# Antibody design review: Fffdb596-a682-419e-947d-cf7e28dbb15f

The target is Fffdb596-a682-419e-947d-cf7e28dbb15f, from Chaetomiaceae.

Target sequence, possibly one domain of the protein: MSRRNVLDFADQFVPFVPVAVQAHHLVNHLLQSGCDWGRLYGEALRGWFLANHGSDEERWFDAIISELKWRG

Starting Fv, with VH and VL each numbered sequentially: VH: QVKLVESGGGVVQPGRSLRLSCEASGFTVSKYDIHWVRQAPGKGLEWVAVIFGNGDEKYYADSVKGRFTISRDNSKNTVFMQMDSLRAEDTAVYYCHRYEVDGGQLIPYWGQGTLVTVSS VL: DIQMTQSPSTLSASVGDRVTITCRASQSIGNTLAWYQQKAGKAPKLLIYKASRLASGVPSRFSGSGSETDFTLTISSLQPDDVATYYCQQYYSYTWTFGQGTKVEIK

Predicted starting complex, target first:
Amino acid sequence: MSRRNVLDFADQFVPFVPVAVQAHHLVNHLLQSGCDWGRLYGEALRGWFLANHGSDEERWFDAIISELKWRG
Amino acid sequence: QVKLVESGGGVVQPGRSLRLSCEASGFTVSKYDIHWVRQAPGKGLEWVAVIFGNGDEKYYADSVKGRFTISRDNSKNTVFMQMDSLRAEDTAVYYCHRYEVDGGQLIPYWGQGTLVTVSS
Amino acid sequence: DIQMTQSPSTLSASVGDRVTITCRASQSIGNTLAWYQQKAGKAPKLLIYKASRLASGVPSRFSGSGSETDFTLTISSLQPDDVATYYCQQYYSYTWTFGQGTKVEIK
Repeated sequence: MSRRNVLDFADQFVPFVPVAVQAHHLVNHLLQSGCDWGRLYGEALRGWFLANHGSDEERWFDAIISELKWRG
Repeated sequence: QVKLVESGGGVVQPGRSLRLSCEASGFTVSKYDIHWVRQAPGKGLEWVAVIFGNGDEKYYADSVKGRFTISRDNSKNTVFMQMDSLRAEDTAVYYCHRYEVDGGQLIPYWGQGTLVTVSS
Repeated sequence: DIQMTQSPSTLSASVGDRVTITCRASQSIGNTLAWYQQKAGKAPKLLIYKASRLASGVPSRFSGSGSETDFTLTISSLQPDDVATYYCQQYYSYTWTFGQGTKVEIK
């Protein structure tokens, strides 16, 4: 199976909804579904690091990181 | 505060083994990718290996594949690097390294390094 | 592995000079490139990431440019504190690679 992150922006994007709202709902959904907090955080960091500065992907992963840091 | 401390370096003969430790404090080691980067005396930086946060995924530089093994013990908050079949070319200061993102900014952390000398 | 080739290997310049260091990747890496400064006996210090984004606390005389395969680090006015070895590094793949380094000296 090829590497596929649960935070893949292309699979999760919903137009016309602010990215912070999308991140909040996705993180809640994934944590409630039993995804490990640390896995999500690691995926978000790797995604942010690889994303072009100023891109939608960078903002997406930054929103995920912020949400996960807030929850602890 | 975030801190990384390497240990386990020393002088060994070629063909022997060493185990390096990278002890983390101020953060949970399993939440972050932890890298090893080395530097031979008077030479450039060389990336060696990574272990992913909360995963078993590990990647190695071609120069160390099959000889080095990165691992993590979460109960000790420590990453290890087992170095087998050591060669003179492995002589270097070994750093452990991680990064995080805070406020949209990349923040790197480095340990002080531990010296490995492989010589007869 | 993605090979990173820096030039020059050594550079001597006067205080106040504009200094340019180049880095070429063996394949396209987009903008997934970082620049590091390293002084003797110290761990590397991040200067630039994402090819052109200045890291926190780095003086504005440092700038990065380029994309895909060709990248440049520029010091607009060389200062004595800038005596160091500089490395580019790709993080496009999970297997990072560094350039061989450029040693910058004051004449």

All structures and binding changes here come from a model's assessment of each variant's interface, not from measurement.

## 1. VH F52Q and VL Y94Q

VH F52Q with VL Y94Q is predicted to be tolerated, with no gain over the starting design. VH Phe52 in CDR-H2 lies against target Arg46, which glutamine only grazes, so this aromatic contact seems dispensable. VL position 94 makes no steady contact either way. Neither edit is kept.

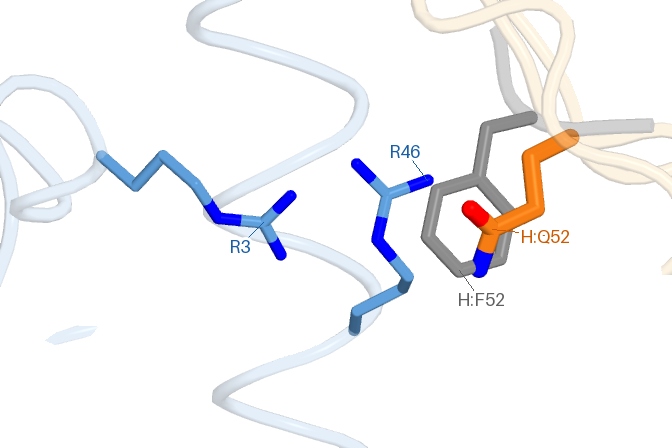
VH F52Q near target Arg3 and Arg46, with the old side chain gray, the new one orange and target residues blue. Each close-up shows one of several predicted models, with close polar atoms joined by dashes; some don't hold up in repeat predictions, and the text doesn't count them.

## 2. VH Y59F and VL T32D

With VH Y59F and VL T32D, predicted binding is much weaker, and both are dropped. The model cannot place this candidate reliably. VL Thr32 in CDR-L1 normally touches target Leu50, while VH Tyr59 has no steady partner. Aspartate may fit poorly against that nonpolar side chain.

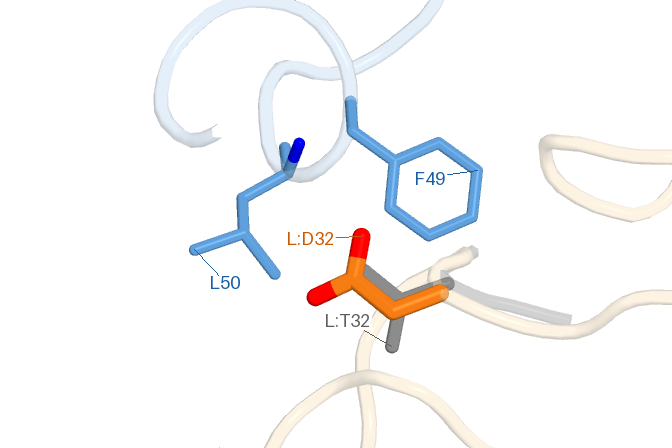
VL T32D with target Phe49 and Leu50.

## 3. VH P108G and VL Y91L

Pairing VH P108G with VL Y91L leaves predicted binding about the same, so the starting design stays. Leucine in CDR-L3 meets target Phe49 as tyrosine does, suggesting that a ring is unnecessary. VH position 108 stays off the target. Elsewhere, VH Glu100 gains a salt bridge to target Lys69.

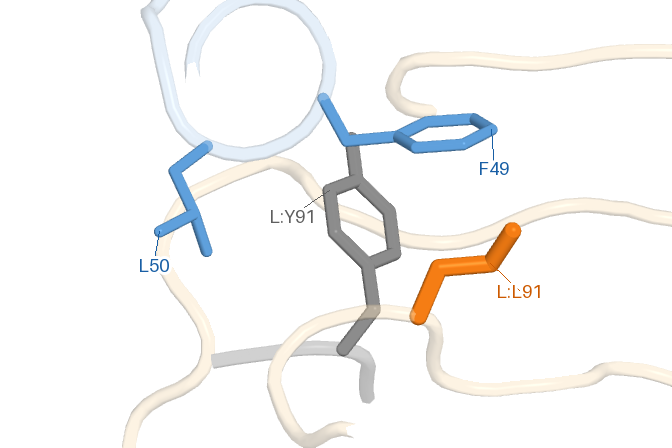
VL Y91L with target Phe49 and Leu50.

## 4. VH N54E and VH Y59W

The candidate carrying VH N54E and VH Y59W is far less likely to bind, by the model, and is set aside. No dependable bound structure emerges. VH Asn54 in CDR-H2 hydrogen-bonds to target Asp36 and touches Gly38 and Arg39. Glutamate could repel that aspartate, though added bulk at the noncontacting VH position 59 may also matter.

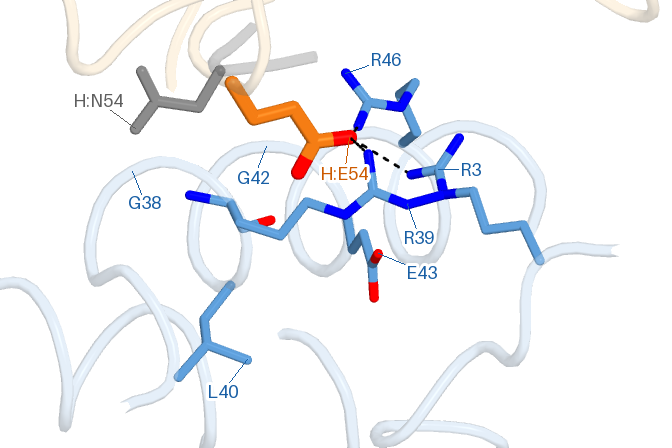
VH N54E with nearby target residues, including Gly38, Arg39 and Glu43.

## 5. VL R53E and VL Y91P

VL R53E and VL Y91P together make little difference to predicted binding and are not kept. Glutamate in CDR-L2 still touches target His53 but lacks arginine's hydrogen bond, while proline preserves contact with target Phe49. Target Arg46 loses VH Asp33 and Phe52 as partners and gains a backbone hydrogen bond from VL Tyr92, so its contacts appear adaptable.

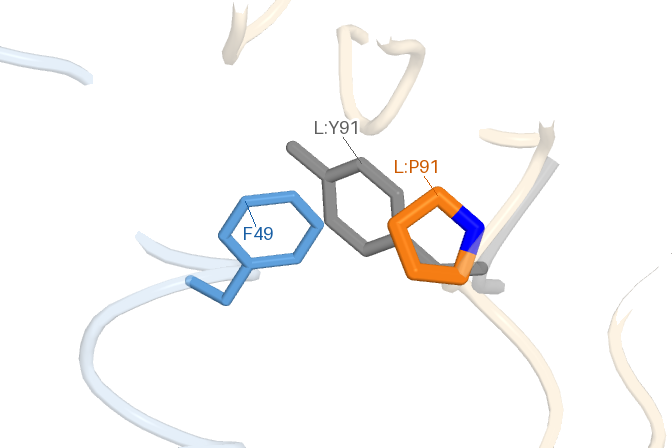
VL Y91P beside target Phe49, with the old binder overlaid on the new pose.

## 6. VL G30R and VL Y91L

With VL G30R and VL Y91L, predicted binding is stronger, and this becomes the best design so far. Where glycine has no steady contact, VL Arg30 reaches from CDR-L1 to lie against target Leu50 and hydrogen-bond to its backbone. VL Leu91 keeps contact with target Phe49. VH Glu100 gains a salt bridge to target Lys69, while VH Asp33 loses its bridge to target Arg46. Since Y91L also appears in the neutral candidate 3, arginine is the likelier contributor, although it is not tested alone.

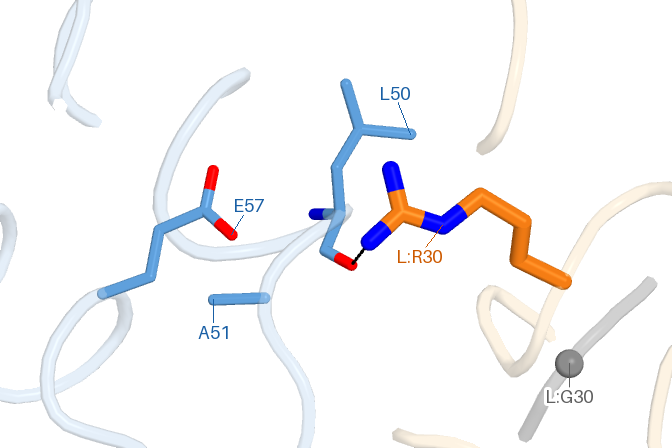
VL G30R with target Leu50, Ala51 and Glu57.

## 7. VH K31R and VH G53A

Adding VH K31R and VH G53A is predicted to be advantageous, and both join the best design so far. Arginine in CDR-H1 repeats lysine's contacts with target Trp37 and the Gly72 backbone. Alanine's methyl group in CDR-H2 settles against target Gly38, which glycine only brushes. VL Asn31 also gains a hydrogen bond to the backbone of target Ala51. Filling a small gap may help, but the two edits' contributions cannot be separated.

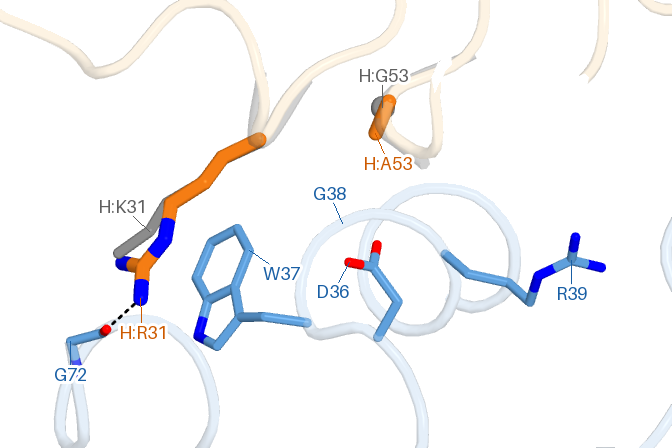
VH K31R and G53A with target Asp36, Trp37, Gly38, Arg39 and Gly72.

## 8. VH F52L and VH E57Q

VH F52L plus VH E57Q is predicted to be neutral and is not carried forward. In the best design so far, VH Phe52 touches target Arg3, and VH Glu57 skims target Met1 and Arg39. Neither replacement holds a steady contact, which suggests that these CDR-H2 side chains contribute little.

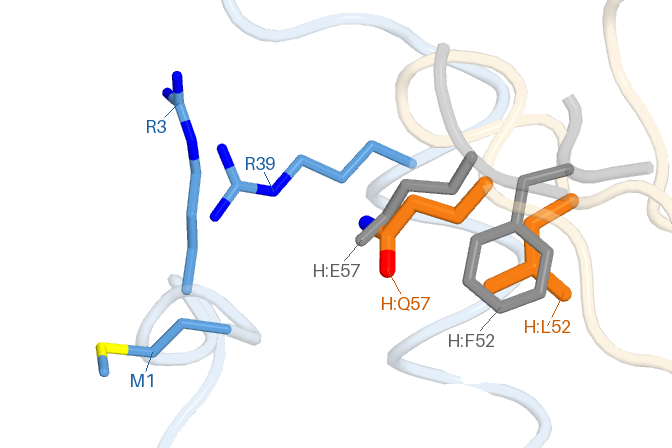
VH F52L and E57Q with target Met1, Arg3 and Arg39.

## 9. VH R31Y and VH L106K

VH R31Y with VH L106K is predicted to be highly damaging, and neither is retained. Tyrosine touches target Trp37 and Gly38 but gives up the hydrogen bond to Gly72. In CDR-H3, VH Leu106 spans target Trp48 and Phe49, whereas lysine reaches only Phe49. Placing a charge on this aromatic patch is plausibly costly, as is the lost bond.

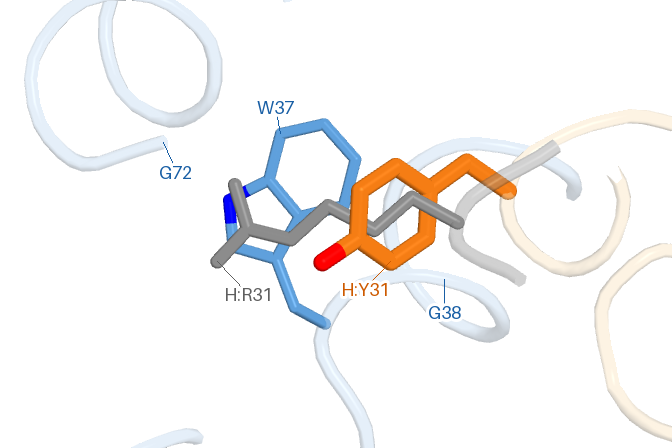
VH R31Y with target Trp37, Gly38 and Gly72.

## 10. VH G104I and VL Y49L

Combining VH G104I and VL Y49L weakens predicted binding sharply, so both are discarded. Isoleucine, like glycine, only grazes target Trp48, and framework VL Leu49 still touches that ring. Elsewhere, VH Tyr99 loses target Phe49, and VH Asp102 loses its salt bridge to target Lys69. Replacing a flexible glycine may distort CDR-H3, but the edited residues' own contacts do not explain the drop.

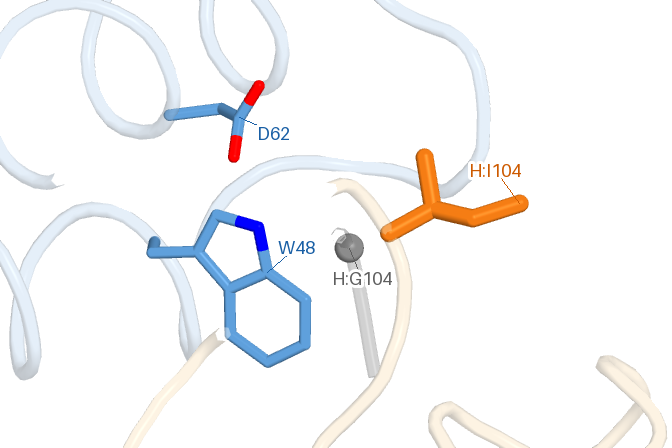
VH G104I with target Trp48 and Asp62.

## 11. VH Q105M and VL Y92P

VH Q105M and VL Y92P make the design much less likely to bind, by the model, and are left out. VH position 105 has no steady contact before or after. VL Tyr92 rests on target Leu50 and hydrogen-bonds through its backbone to target Arg46. Proline loses both and touches target Phe49 instead, perhaps because its rigid ring reshapes CDR-L3.

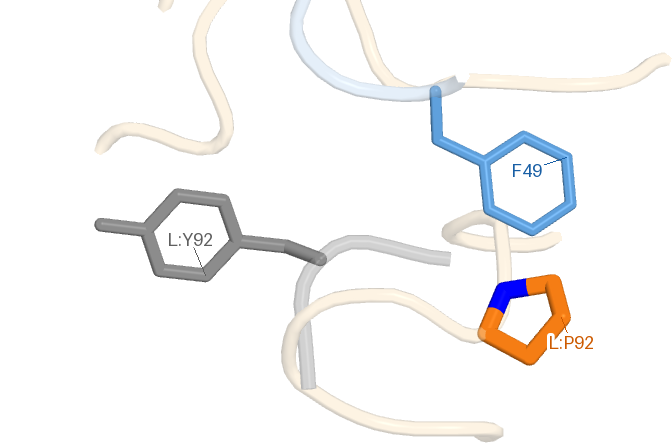
VL Y92P beside target Phe49, with the old binder overlaid on the new pose.

## 12. VH D102Y and VL K50W

After VH D102Y and VL K50W, predicted binding is far weaker, and the best design so far stands. Two salt bridges disappear: VH Asp102 to target Lys69, and VL Lys50 to target Glu58. Tryptophan keeps lysine's hydrogen bonds to the target backbone at Trp48 and Phe49, but not at Ala51. VL Arg53 picks up a bridge to target Glu58, apparently too little to compensate.

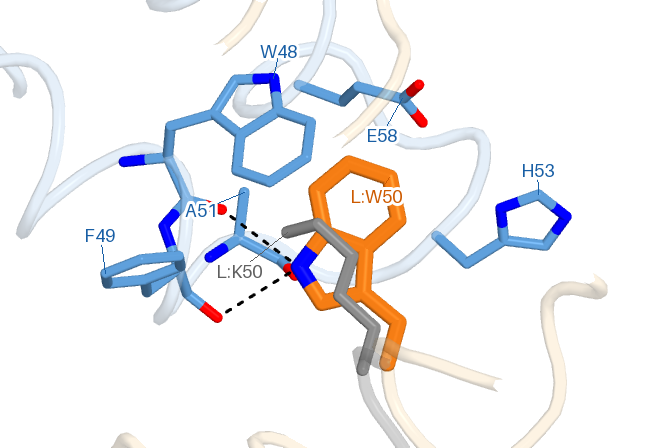
VL K50W with target Trp48, Phe49, Ala51, His53 and Glu58.

## 13. VL K50Y and VL R53H

The CDR-L2 pair VL K50Y and VL R53H is predicted to be severely damaging and is not adopted. Histidine preserves arginine's contacts with target His53. Tyrosine touches more of the target than lysine does, yet loses the salt bridge to Glu58 and the bonds to the Phe49 and Ala51 backbone. Aromatic packing seems a poor substitute for lysine's charged, hydrogen-donating tip.

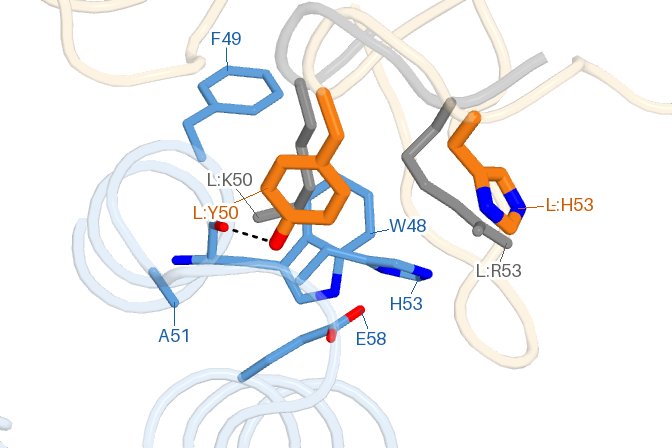
VL K50Y and R53H with target Trp48, Phe49, Ala51, His53 and Glu58.

## 14. VH A53F and VH V101F

VH A53F and VH V101F give much weaker predicted binding, and neither is kept. VH Phe53 spreads over target Asp36, Gly38 and Arg39. VH Phe101 retains valine's contacts with target Leu45, Trp48 and Ile65 and adds Asp62, but loses the backbone hydrogen bond to Lys69. Its CDR-H3 neighbours Tyr99, Asp102 and Leu106 each lose an interaction, suggesting that the extra bulk displaces the loop.

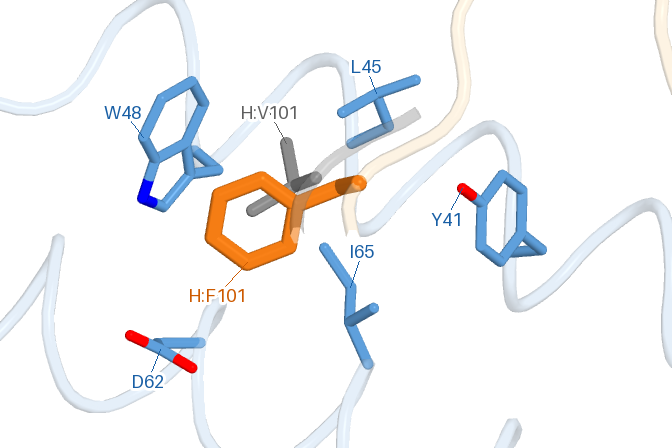
VH V101F with target Tyr41, Leu45, Trp48, Asp62 and Ile65.

## 15. VH D33N and VL N31S

VH D33N and VL N31S are predicted to be tolerated, without displacing the best design so far. VH position 33 only brushes target Gly42, whether charged or neutral. The shorter VL Ser31 gives up the hydrogen bond to the backbone of target Ala51, so that bond appears optional.

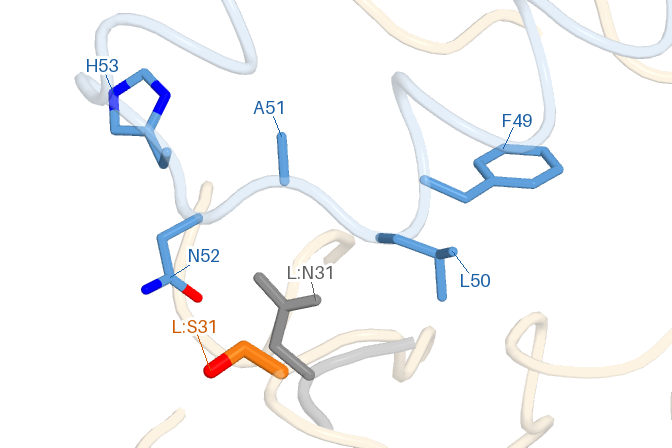
VL N31S with target residues Phe49 through His53.

## 16. VL T32L and VL K50W

With VL T32L and VL K50W, the model finds binding far less likely, and both are rejected. It settles on no reliable complex, so the new contacts are unknown. Leucine may crowd the spot where VL Thr32 meets target Phe49 and Leu50, while tryptophan cannot reproduce the salt bridge from VL Lys50 to target Glu58.

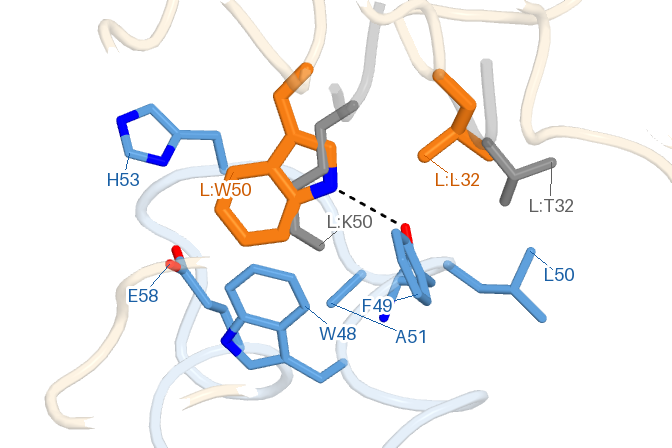
VL T32L and K50W with target residues including Trp48, Phe49, Leu50 and Glu58.

## 17. VH A53R and VH G104V

Introducing VH A53R and VH G104V greatly weakens predicted binding, so neither goes forward. The bound arrangement is too uncertain to interpret. VH Ala53 ordinarily sits against target Gly38, and VH Gly104 skims target Trp48 and Asp62. Both edits enlarge small residues, and limited room would be consistent with candidates 10 and 14.

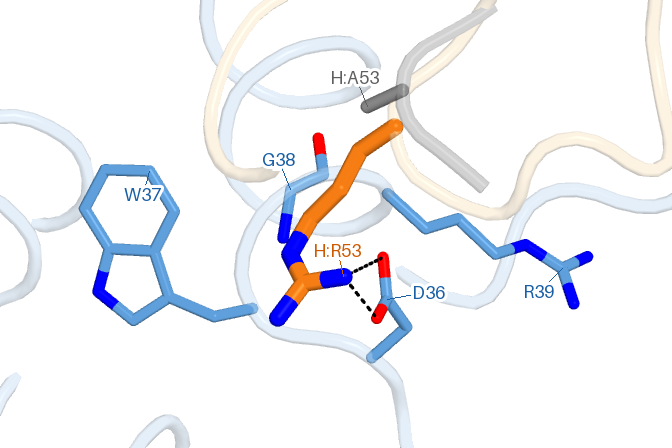
VH A53R with target Asp36, Trp37, Gly38 and Arg39.

## 18. VH Y59F and VH L106V

For VH Y59F with VH L106V, predicted binding is weaker, and the pair is dropped. VH Phe59 loses a faint contact with target Met1. Valine still touches target Trp48 and Phe49, though being shorter than leucine it may fit less snugly. The contacts leave the cause unclear.

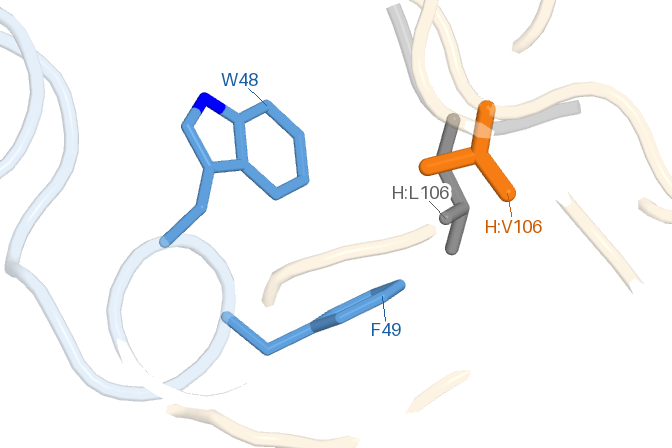
VH L106V with target Trp48 and Phe49.

## The resulting design

Candidate 7 is the best overall, carrying VH K31R, VH G53A, VL G30R and VL Y91L. Its predicted binding is much stronger than the starting design's, and the model is moderately confident of its interface.

Final sequence: VH: QVKLVESGGGVVQPGRSLRLSCEASGFTVSRYDIHWVRQAPGKGLEWVAVIFANGDEKYYADSVKGRFTISRDNSKNTVFMQMDSLRAEDTAVYYCHRYEVDGGQLIPYWGQGTLVTVSS VL: DIQMTQSPSTLSASVGDRVTITCRASQSIRNTLAWYQQKAGKAPKLLIYKASRLASGVPSRFSGSGSETDFTLTISSLQPDDVATYYCQQLYSYTWTFGQGTKVEIK

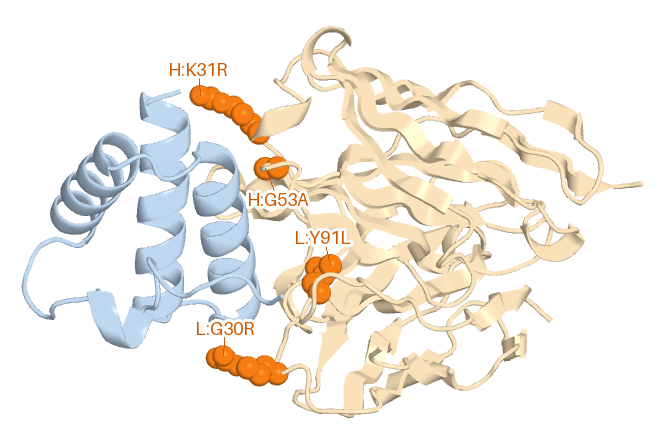
The whole final complex, with the target pale blue, the binder pale orange and side chains that differ from the start as orange spheres.

## What this target wants from a binder

The predictions favor close, uncharged packing around target Leu45, Trp48, Phe49 and Leu50. Medium aliphatic side chains at VH Val101 and Leu106 supply it, along with the rings of VH Tyr99, VL Tyr49 and VL Tyr92 and the compact VL Thr32. VL position 91 accepts several shapes.

Around that patch, the model prefers complementary charges and bonds to the target backbone. VL Lys50 pairs with target Glu58 and bonds to the backbone at Trp48, Phe49 and Ala51, while VH Glu100 and Asp102 pair with target Lys69. Arginines at VL position 30 and VH position 31 reach the target backbone at Leu50 and Gly72, respectively. Small residues are favored at VH positions 53 and 104.

The predictions argue against aromatics at VL position 50, proline at VL 92, aspartate or leucine at VL 32, and glutamate at VH 54. They also disfavor bulk at VH 53, 101 or 104, a positive charge at VH 106, and loss of the acid at VH 102. Because every candidate carries two edits, each single-position preference remains an inference.